An aspartate stands out among the mostly nonpolar side chains of one helix at this binding site. The target is a beta-lactamase hydrolase-like protein phosphatase-like domain-containing protein from Roseobacteraceae, and the binder is an 81-residue minibinder.

Target sequence: MTAQISTDDLPLIHALGFRSVMCNRPDGETQDQQLFAAIAQAADNVEMVSCYLPVPREGPSPETISSFLEALDTLPKPILAYCASGERSKRLFEKAHSEKSDTT

Starting binder: SPHFFFFFGASEEEYEEIERELEEIFEEFRRGRDREEVGEKFAELLRKMAELGMVAFVPEEEEARELFRLALRVLRRRREQ

Predicted starting complex, target first:
């Protein structure tokens, strides 16, 4: 099983125009997964901001959702996020979107 | 939809257009069309999302992961020229 993002990808992601990378995959889920620290160094080398915001298989906690909303406000855009599962990312997006709509 | 890219900051119209383009690219990929051309189309879509300021998620599913890697390989090749 190969990592979704490798350190070699960061210069290409920057060339596409992205200015931040967000890791939603917890470290250590697979043996060949690159640790966030390595991705963060590669991002720094191309002057991209990195953010570690892991979403476990059980789904995002309220604290994770709050951190995600804060990151959307503060990280340099555009942001490229990567995750372990499309379902986990979808759950994060759906919960974050609901909270933005529910401002009262 | 089996899409794994999530977008914030785009208008509803922009979101719908990106979704249509993504579906078309996935269909071409599934048919086994010219892989270089498909990869280039996806790289351009990624660039378009970046220009709009969208947040994009890299999908985990095998088909979507392969398409993403294809786009990066095409971009790498063009930069090496």
């Amino acid at each position: 099983m190969t990592a979704q993002i490798s350190t070699d990808d960061l210069p290409l992601i920057h060339a596409l125009g992205f200015r931040s990378v967000m890791c939603n995959r917890p470290d250590g889920e697979t043996q060949d997964q690159q640790l966030f620290a390595a991705i963060a160094q590669a991002a720094d080398n191309v002057e991209m901001v990195s953010c570690y915001l892991p979403v476990p298989r059980e789904g995002p906690s309220p604290e994770t959702i709050s951190s995600f909303l804060e990151a959307l406000d503060t990280l340099p855009k555009p942001i490229l996020a990567y995750c372990a599962s499309g379902e986990r990312s979808k759950r994060l997006f759906e919960k974050a979107h609901s909270e933005k709509s529910d401002t009262t | 939809s089996p899409h794994f890219f999530f977008f914030f900051g785009a208008s509803e119209e922009e979101y719908e257009e990106i979704e249509r383009e993504l579906e078309e690219i996935f269909e071409e990929f599934r048919r086994g069309r010219d892989r270089e051309e498909v990869g280039e189309k996806f790289a351009e879509l990624l660039r378009k999302m970046a220009e709009l300021g969208m947040v994009a998620f890299v999908p985990e599913e095998e088909e979507a992961r392969e398409l993403f890697r294809l786009a990066l390989r095409v971009l790498r090749r063009r930069r090496e020229q």

All structures and outcomes here are computed predictions, untested by experiment.

At the start, the binder's second strand pairs with target I79 and A81. Its second and third helices cover target L12 and L16, and its R69 forms a salt bridge with that aspartate, D9. Every swap is made in the binder, and each mutant is compared with the parent sequence, the best design so far.

## Position 54

True or false: M to Y at position 54 weakens binding?

Prediction: True, it weakens. Binder M54 only grazes target F18, P78 and I79. Tyrosine grazes just the last two, and binder E60 loses target Q4. The rigid ring may fit this loop less well.

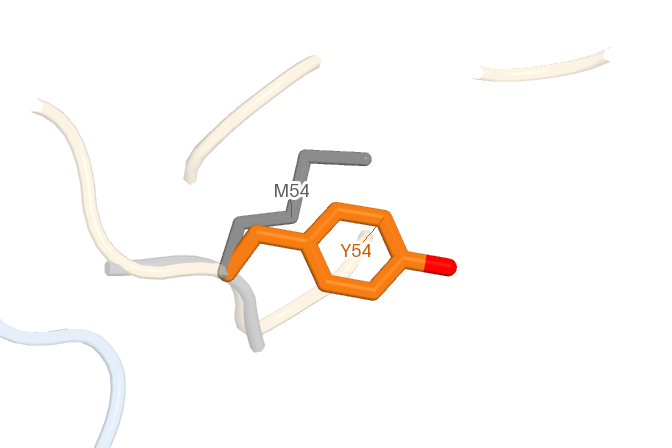
M to Y at position 54, with the old side chain gray and the new orange; target residues, blue in other close-ups, are too distant to appear. Dashes in these pictures mark polar contacts in a single prediction; the discussion ignores those that don't recur across predictions.

## Position 60

How does E to S at position 60 look for binding?

Prediction: Poor; binding deteriorates. In this loop, glutamate lies against target Q4 and A84. Serine instead touches target S85 and G86, hydrogen-bonding to the S85 backbone, while binder F68 loses target I5. The new bond apparently cannot replace what the acidic side chain offers.

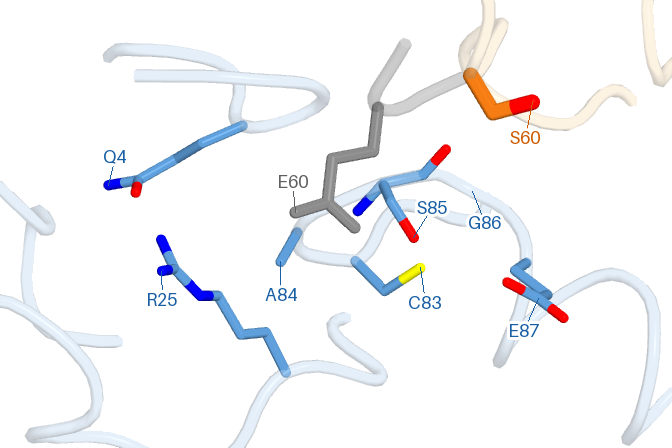
E to S at position 60, near target Q4, A84, S85 and G86.

## Position 47

In deciding what to keep, should we expect R to M at position 47 to bind worse than the parent sequence?

Prediction: Yes, worse. Both side chains reach target L16 from the second helix, but binder A50, E60 and F68 lose target F18, Q4 and I5, respectively. The cost may lie in those indirect losses.

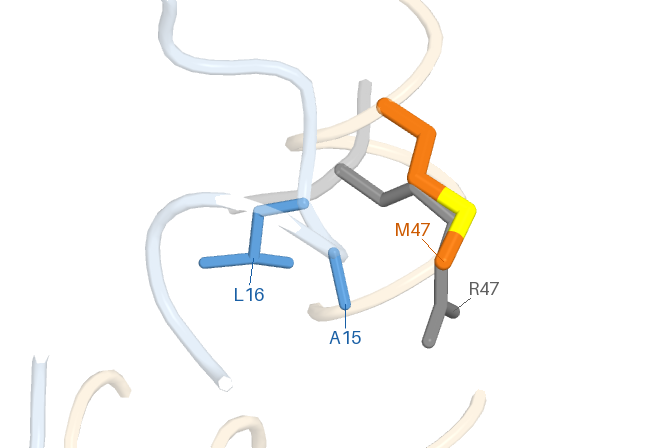
R to M at position 47, beside target A15 and L16.

## Positions 69 and 72

Do R to E at position 69 and L to I at position 72 together strengthen or weaken binding?

Prediction: They weaken it greatly. Binder R69 had bonded to target D9 and the A3 and Q4 backbone, while binder L72 rested on target D9 and L12. The mutant cannot be placed reliably. Repulsion between glutamate and target D9 is plausible, though neither swap is tested alone.

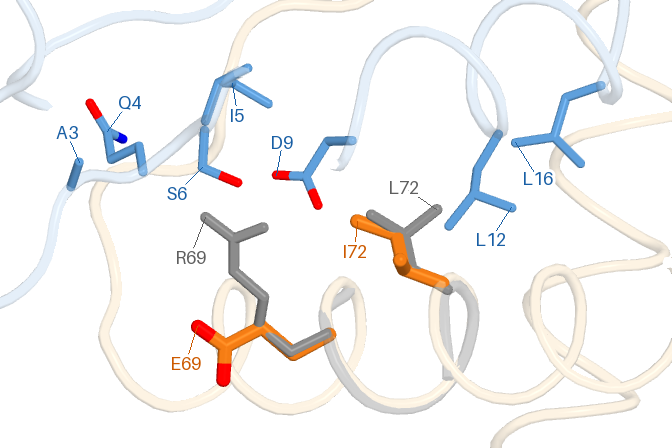
R to E at position 69 and L to I at position 72, overlaid on the parent pose near target A3, Q4, D9 and L12.

## Position 6

Claim: F to M at position 6 improves on the parent sequence. Agree or disagree?

Prediction: Disagree; binding is about equal. From the first strand, phenylalanine touches target S89, K90 and F93. Methionine keeps only F93, suggesting that the other contacts add little.

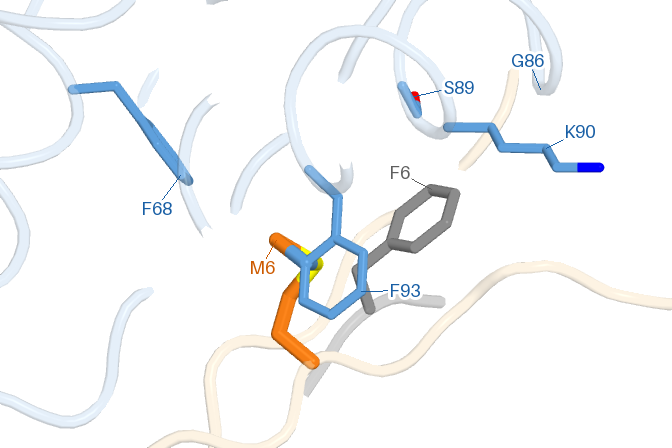
F to M at position 6, facing target S89, K90 and F93.

## Positions 8 and 60

Does F to L at position 8, with E to Y at position 60, impair binding?

Prediction: Yes, binding suffers. Binder F8, on the first strand, nestles among target F68, L72, F93 and A96, whereas leucine meets only target K77. Tyrosine trades target Q4 and A84 for S85, G86 and E87. Leaving the hydrophobic patch could be costly, but so could the loop change.

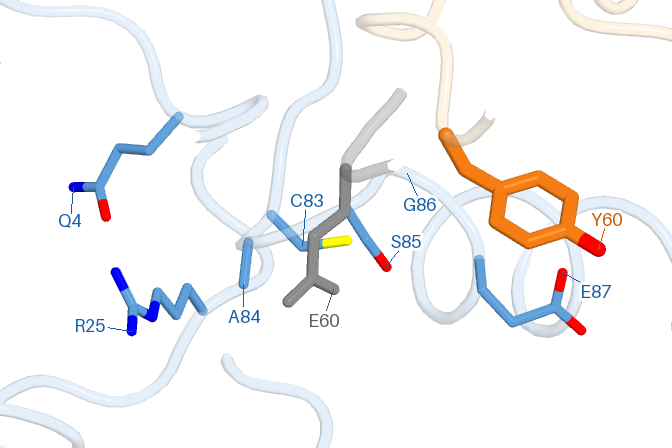
E to Y at position 60, near target Q4, S85, G86 and E87.

## Position 60

True or false: E to H at position 60 makes a weaker binder?

Prediction: True. Histidine gives up target Q4 and A84 and touches only G86. Small and ring-shaped replacements both fall short, which suggests that glutamate's negative charge matters.

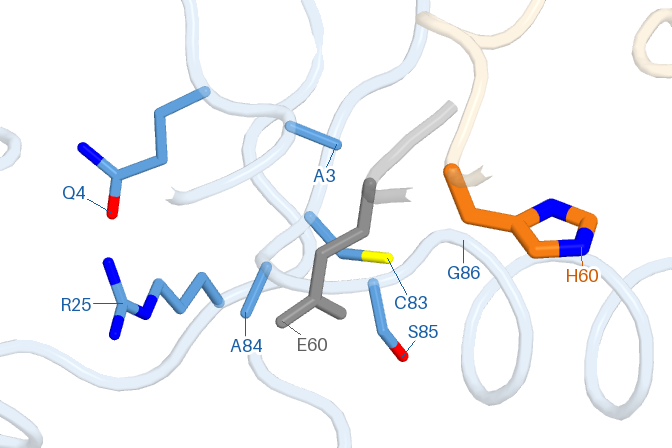
E to H at position 60, near target Q4, R25, A84 and G86.

## Position 50

How does A to R at position 50 look for binding?

Prediction: Very poor; binding falls sharply. Alanine on the second helix fits against target G17, F18 and P78. With arginine, no dependable bound arrangement emerges, probably because this snug spot cannot house a long, charged side chain.

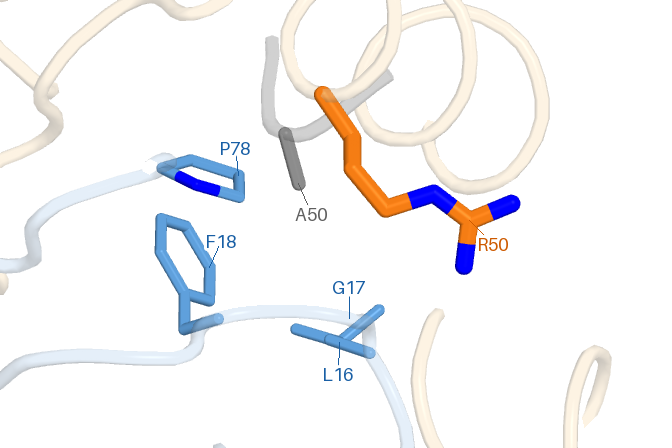
A to R at position 50, against target G17, F18 and P78.

## Positions 8 and 50

Should a mutant with F to W at position 8 and A to K at position 50 bind worse than the parent sequence?

Prediction: Yes, far worse. Binder F8 had occupied the patch around target F93, and binder A50 sat against target G17. The mutant's placement is too uncertain to read contacts. Lysine may crowd the site as arginine seems to, although tryptophan could also contribute.

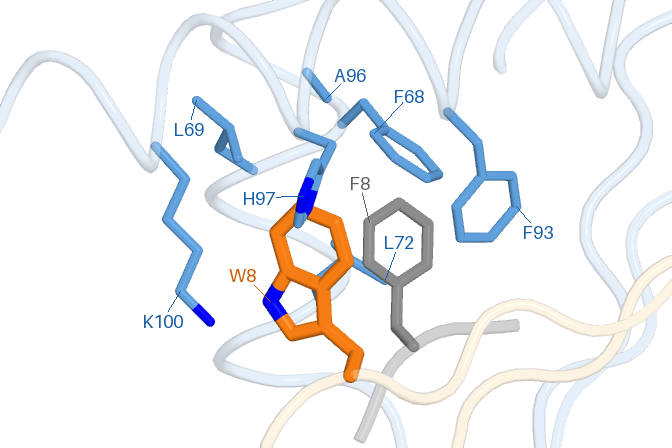
F to W at position 8, among target F68, L72, F93 and A96.

## Position 65

Does R to M at position 65 strengthen or weaken binding?

Prediction: It strengthens it. Arginine on the third helix merely brushes target Q4, while methionine settles against target A3, Q4 and I5. Binder V58 gains a backbone hydrogen bond with target C83, and binder F57 and P59 reach target L92 and S85, respectively. A flexible, uncharged side chain may let this region seat more closely. This mutant becomes the parent sequence.

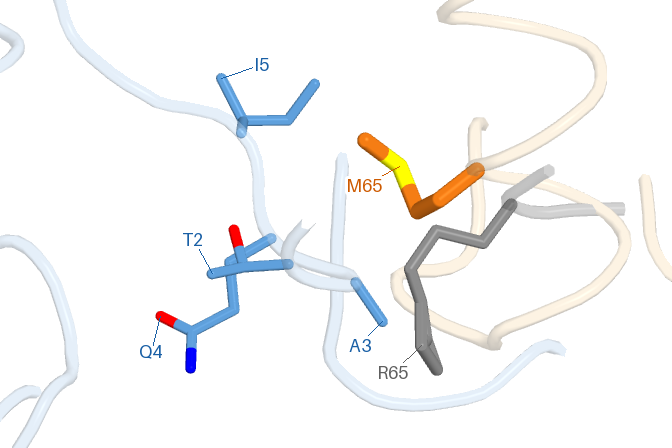
R to M at position 65, alongside target A3, Q4 and I5.

## Positions 65 and 76

Claim: M to W at position 65, with R to F at position 76, gives a better binder. Agree or disagree?

Prediction: Disagree; it binds worse. Tryptophan retains target A3, Q4 and I5, and phenylalanine retains target L12, but the backbone bond from binder V58 to target C83 disappears. Either ring might shift the third helix.

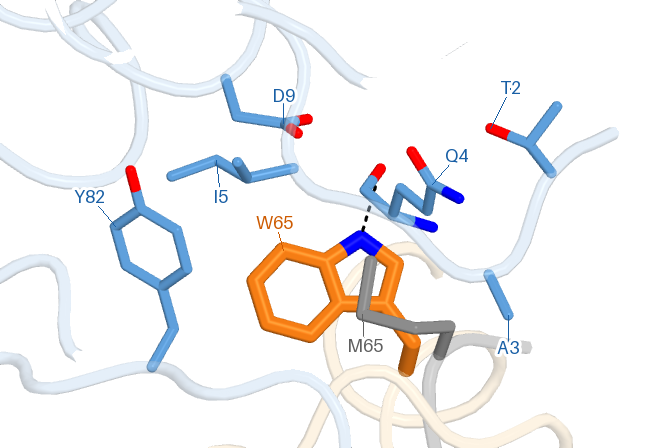
M to W at position 65, alongside target A3, Q4 and I5.

## Positions 43 and 56

Do A to L at position 43 and A to V at position 56 impair binding?

Prediction: No, they improve it. Binder position 43, on the second helix, still only skims target L16. Binder position 56 keeps its contact with target F18 and its backbone bonds to I79 and A81. These unchanged contacts do not explain the gain. Valine's preference for strands may help, but neither swap is isolated. Both join the parent sequence.

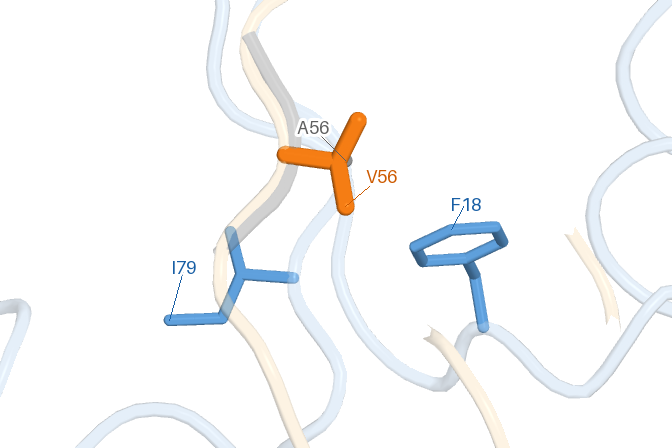
A to V at position 56, beside target F18 and I79.

## Positions 72 and 79

True or false: L to W at position 72, with R to W at position 79, weakens binding?

Prediction: True, by a wide margin. Binder L72 had touched target D9 and L12; tryptophan hydrogen-bonds to D9 and spreads over L12, I13 and L16. Binder position 79 moves from target A15 to L12. Meanwhile, binder F6, M65 and R76 lose target F93, Q4 and L12, respectively, so the added bulk may disturb the wider fit.

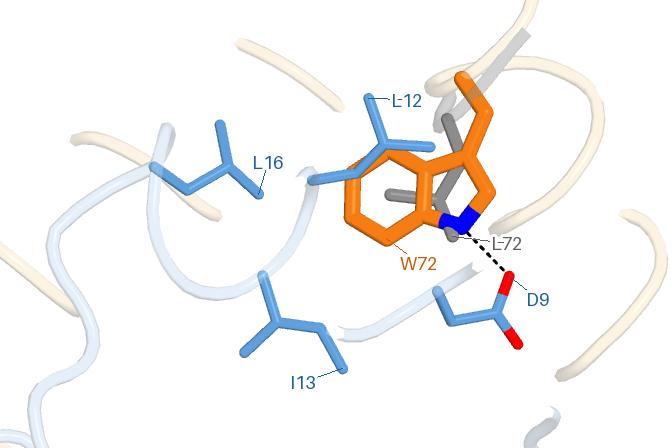
L to W at position 72, against target D9, L12, I13 and L16.

## Positions 57 and 60

How do F to W at position 57 and E to Y at position 60 look for binding?

Prediction: Poor; binding declines. Tryptophan keeps target F68, A81 and S89, adding L92, F93 and a hydrogen bond to N24. In the current parent sequence, binder E60 forms a salt bridge with target R25. Tyrosine preserves the bonds to target I5 and C83 but loses that charge pairing, a possible cause that cannot be separated from the other swap.

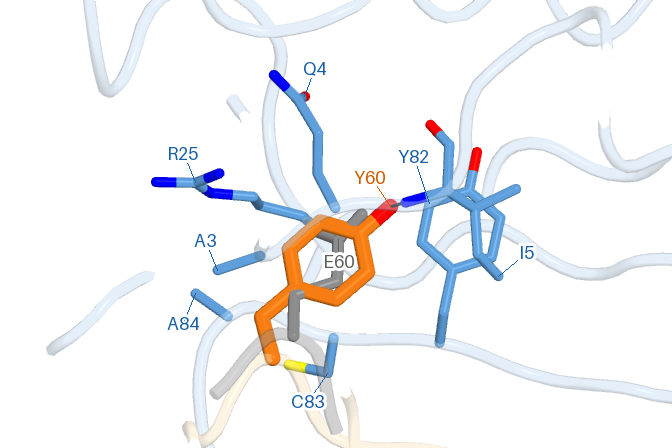
E to Y at position 60, near target I5, R25, Y82 and C83.

## Position 6

In choosing designs, should we expect F to H at position 6 to bind worse?

Prediction: No, about the same. Phenylalanine now touches target K90 and F93, and histidine adds S89. Binder F8 and L72 gain target F68 and L16, respectively, while binder M65 loses target Q4. The position seems tolerant, and the parent sequence keeps F6.

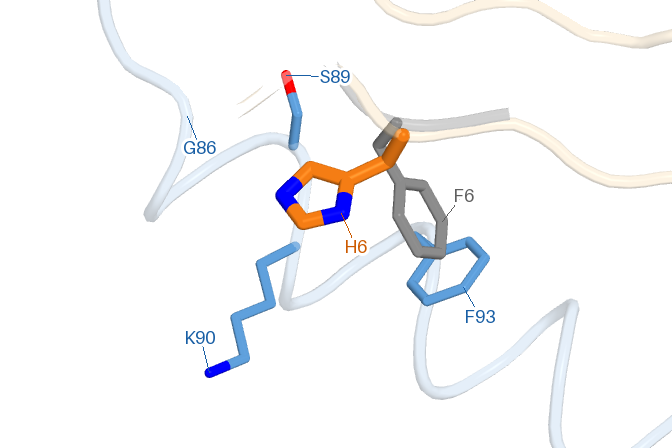
F to H at position 6, facing target S89, K90 and F93.

## Position 61

Does E to L at position 61 strengthen or weaken binding?

Prediction: It weakens it. This loop glutamate touches target S85 and hydrogen-bonds to the G86 backbone. Leucine keeps the S85 contact, but its side chain cannot form the bond, which probably accounts for the loss.

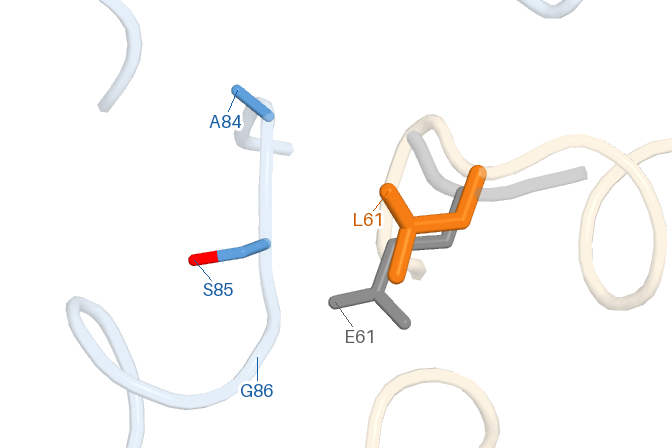
E to L at position 61, beside target A84, S85 and G86.

## What the target wants

The best design carries R to M at position 65, A to L at position 43 and A to V at position 56. It is predicted to bind far better than the starting binder.

Final binder: SPHFFFFFGASEEEYEEIERELEEIFEEFRRGRDREEVGEKFLELLRKMAELGMVVFVPEEEEAMELFRLALRVLRRRREQ

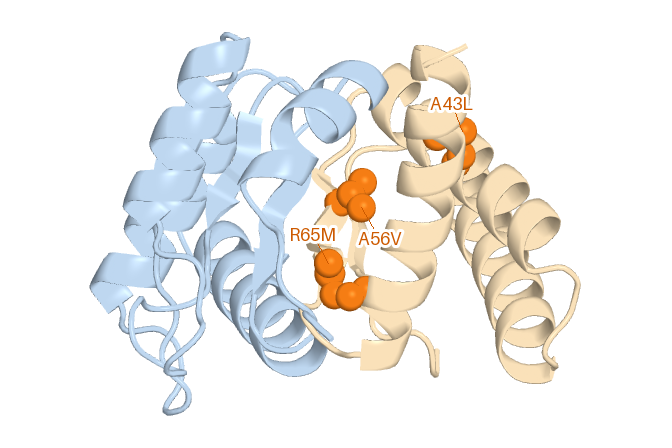
The final complex, with the target pale blue, the binder pale orange and the side chains changed from the start as orange spheres.

The predictions favor a hydrophobic binder strand at positions 55 to 58, paired with target I79 and A81, with binder V56 and L43 supported only as a pair. Around it, they favor small A50 against target G17, flexible M65 along target A3 to I5, and acidic E60 and E61 near target R25 and G86. Combined swaps also suggest keeping aromatic F8 on the target's hydrophobic patch, positive R69 beside target D9, and binder L72 on target L12. Binder position 6 tolerates methionine or histidine.

The predictions disfavor long, charged side chains at binder position 50, removal of either loop glutamate, tyrosine at 54, methionine at 47, and the pairs of bulky rings tried on the third helix, even when those rings add contacts.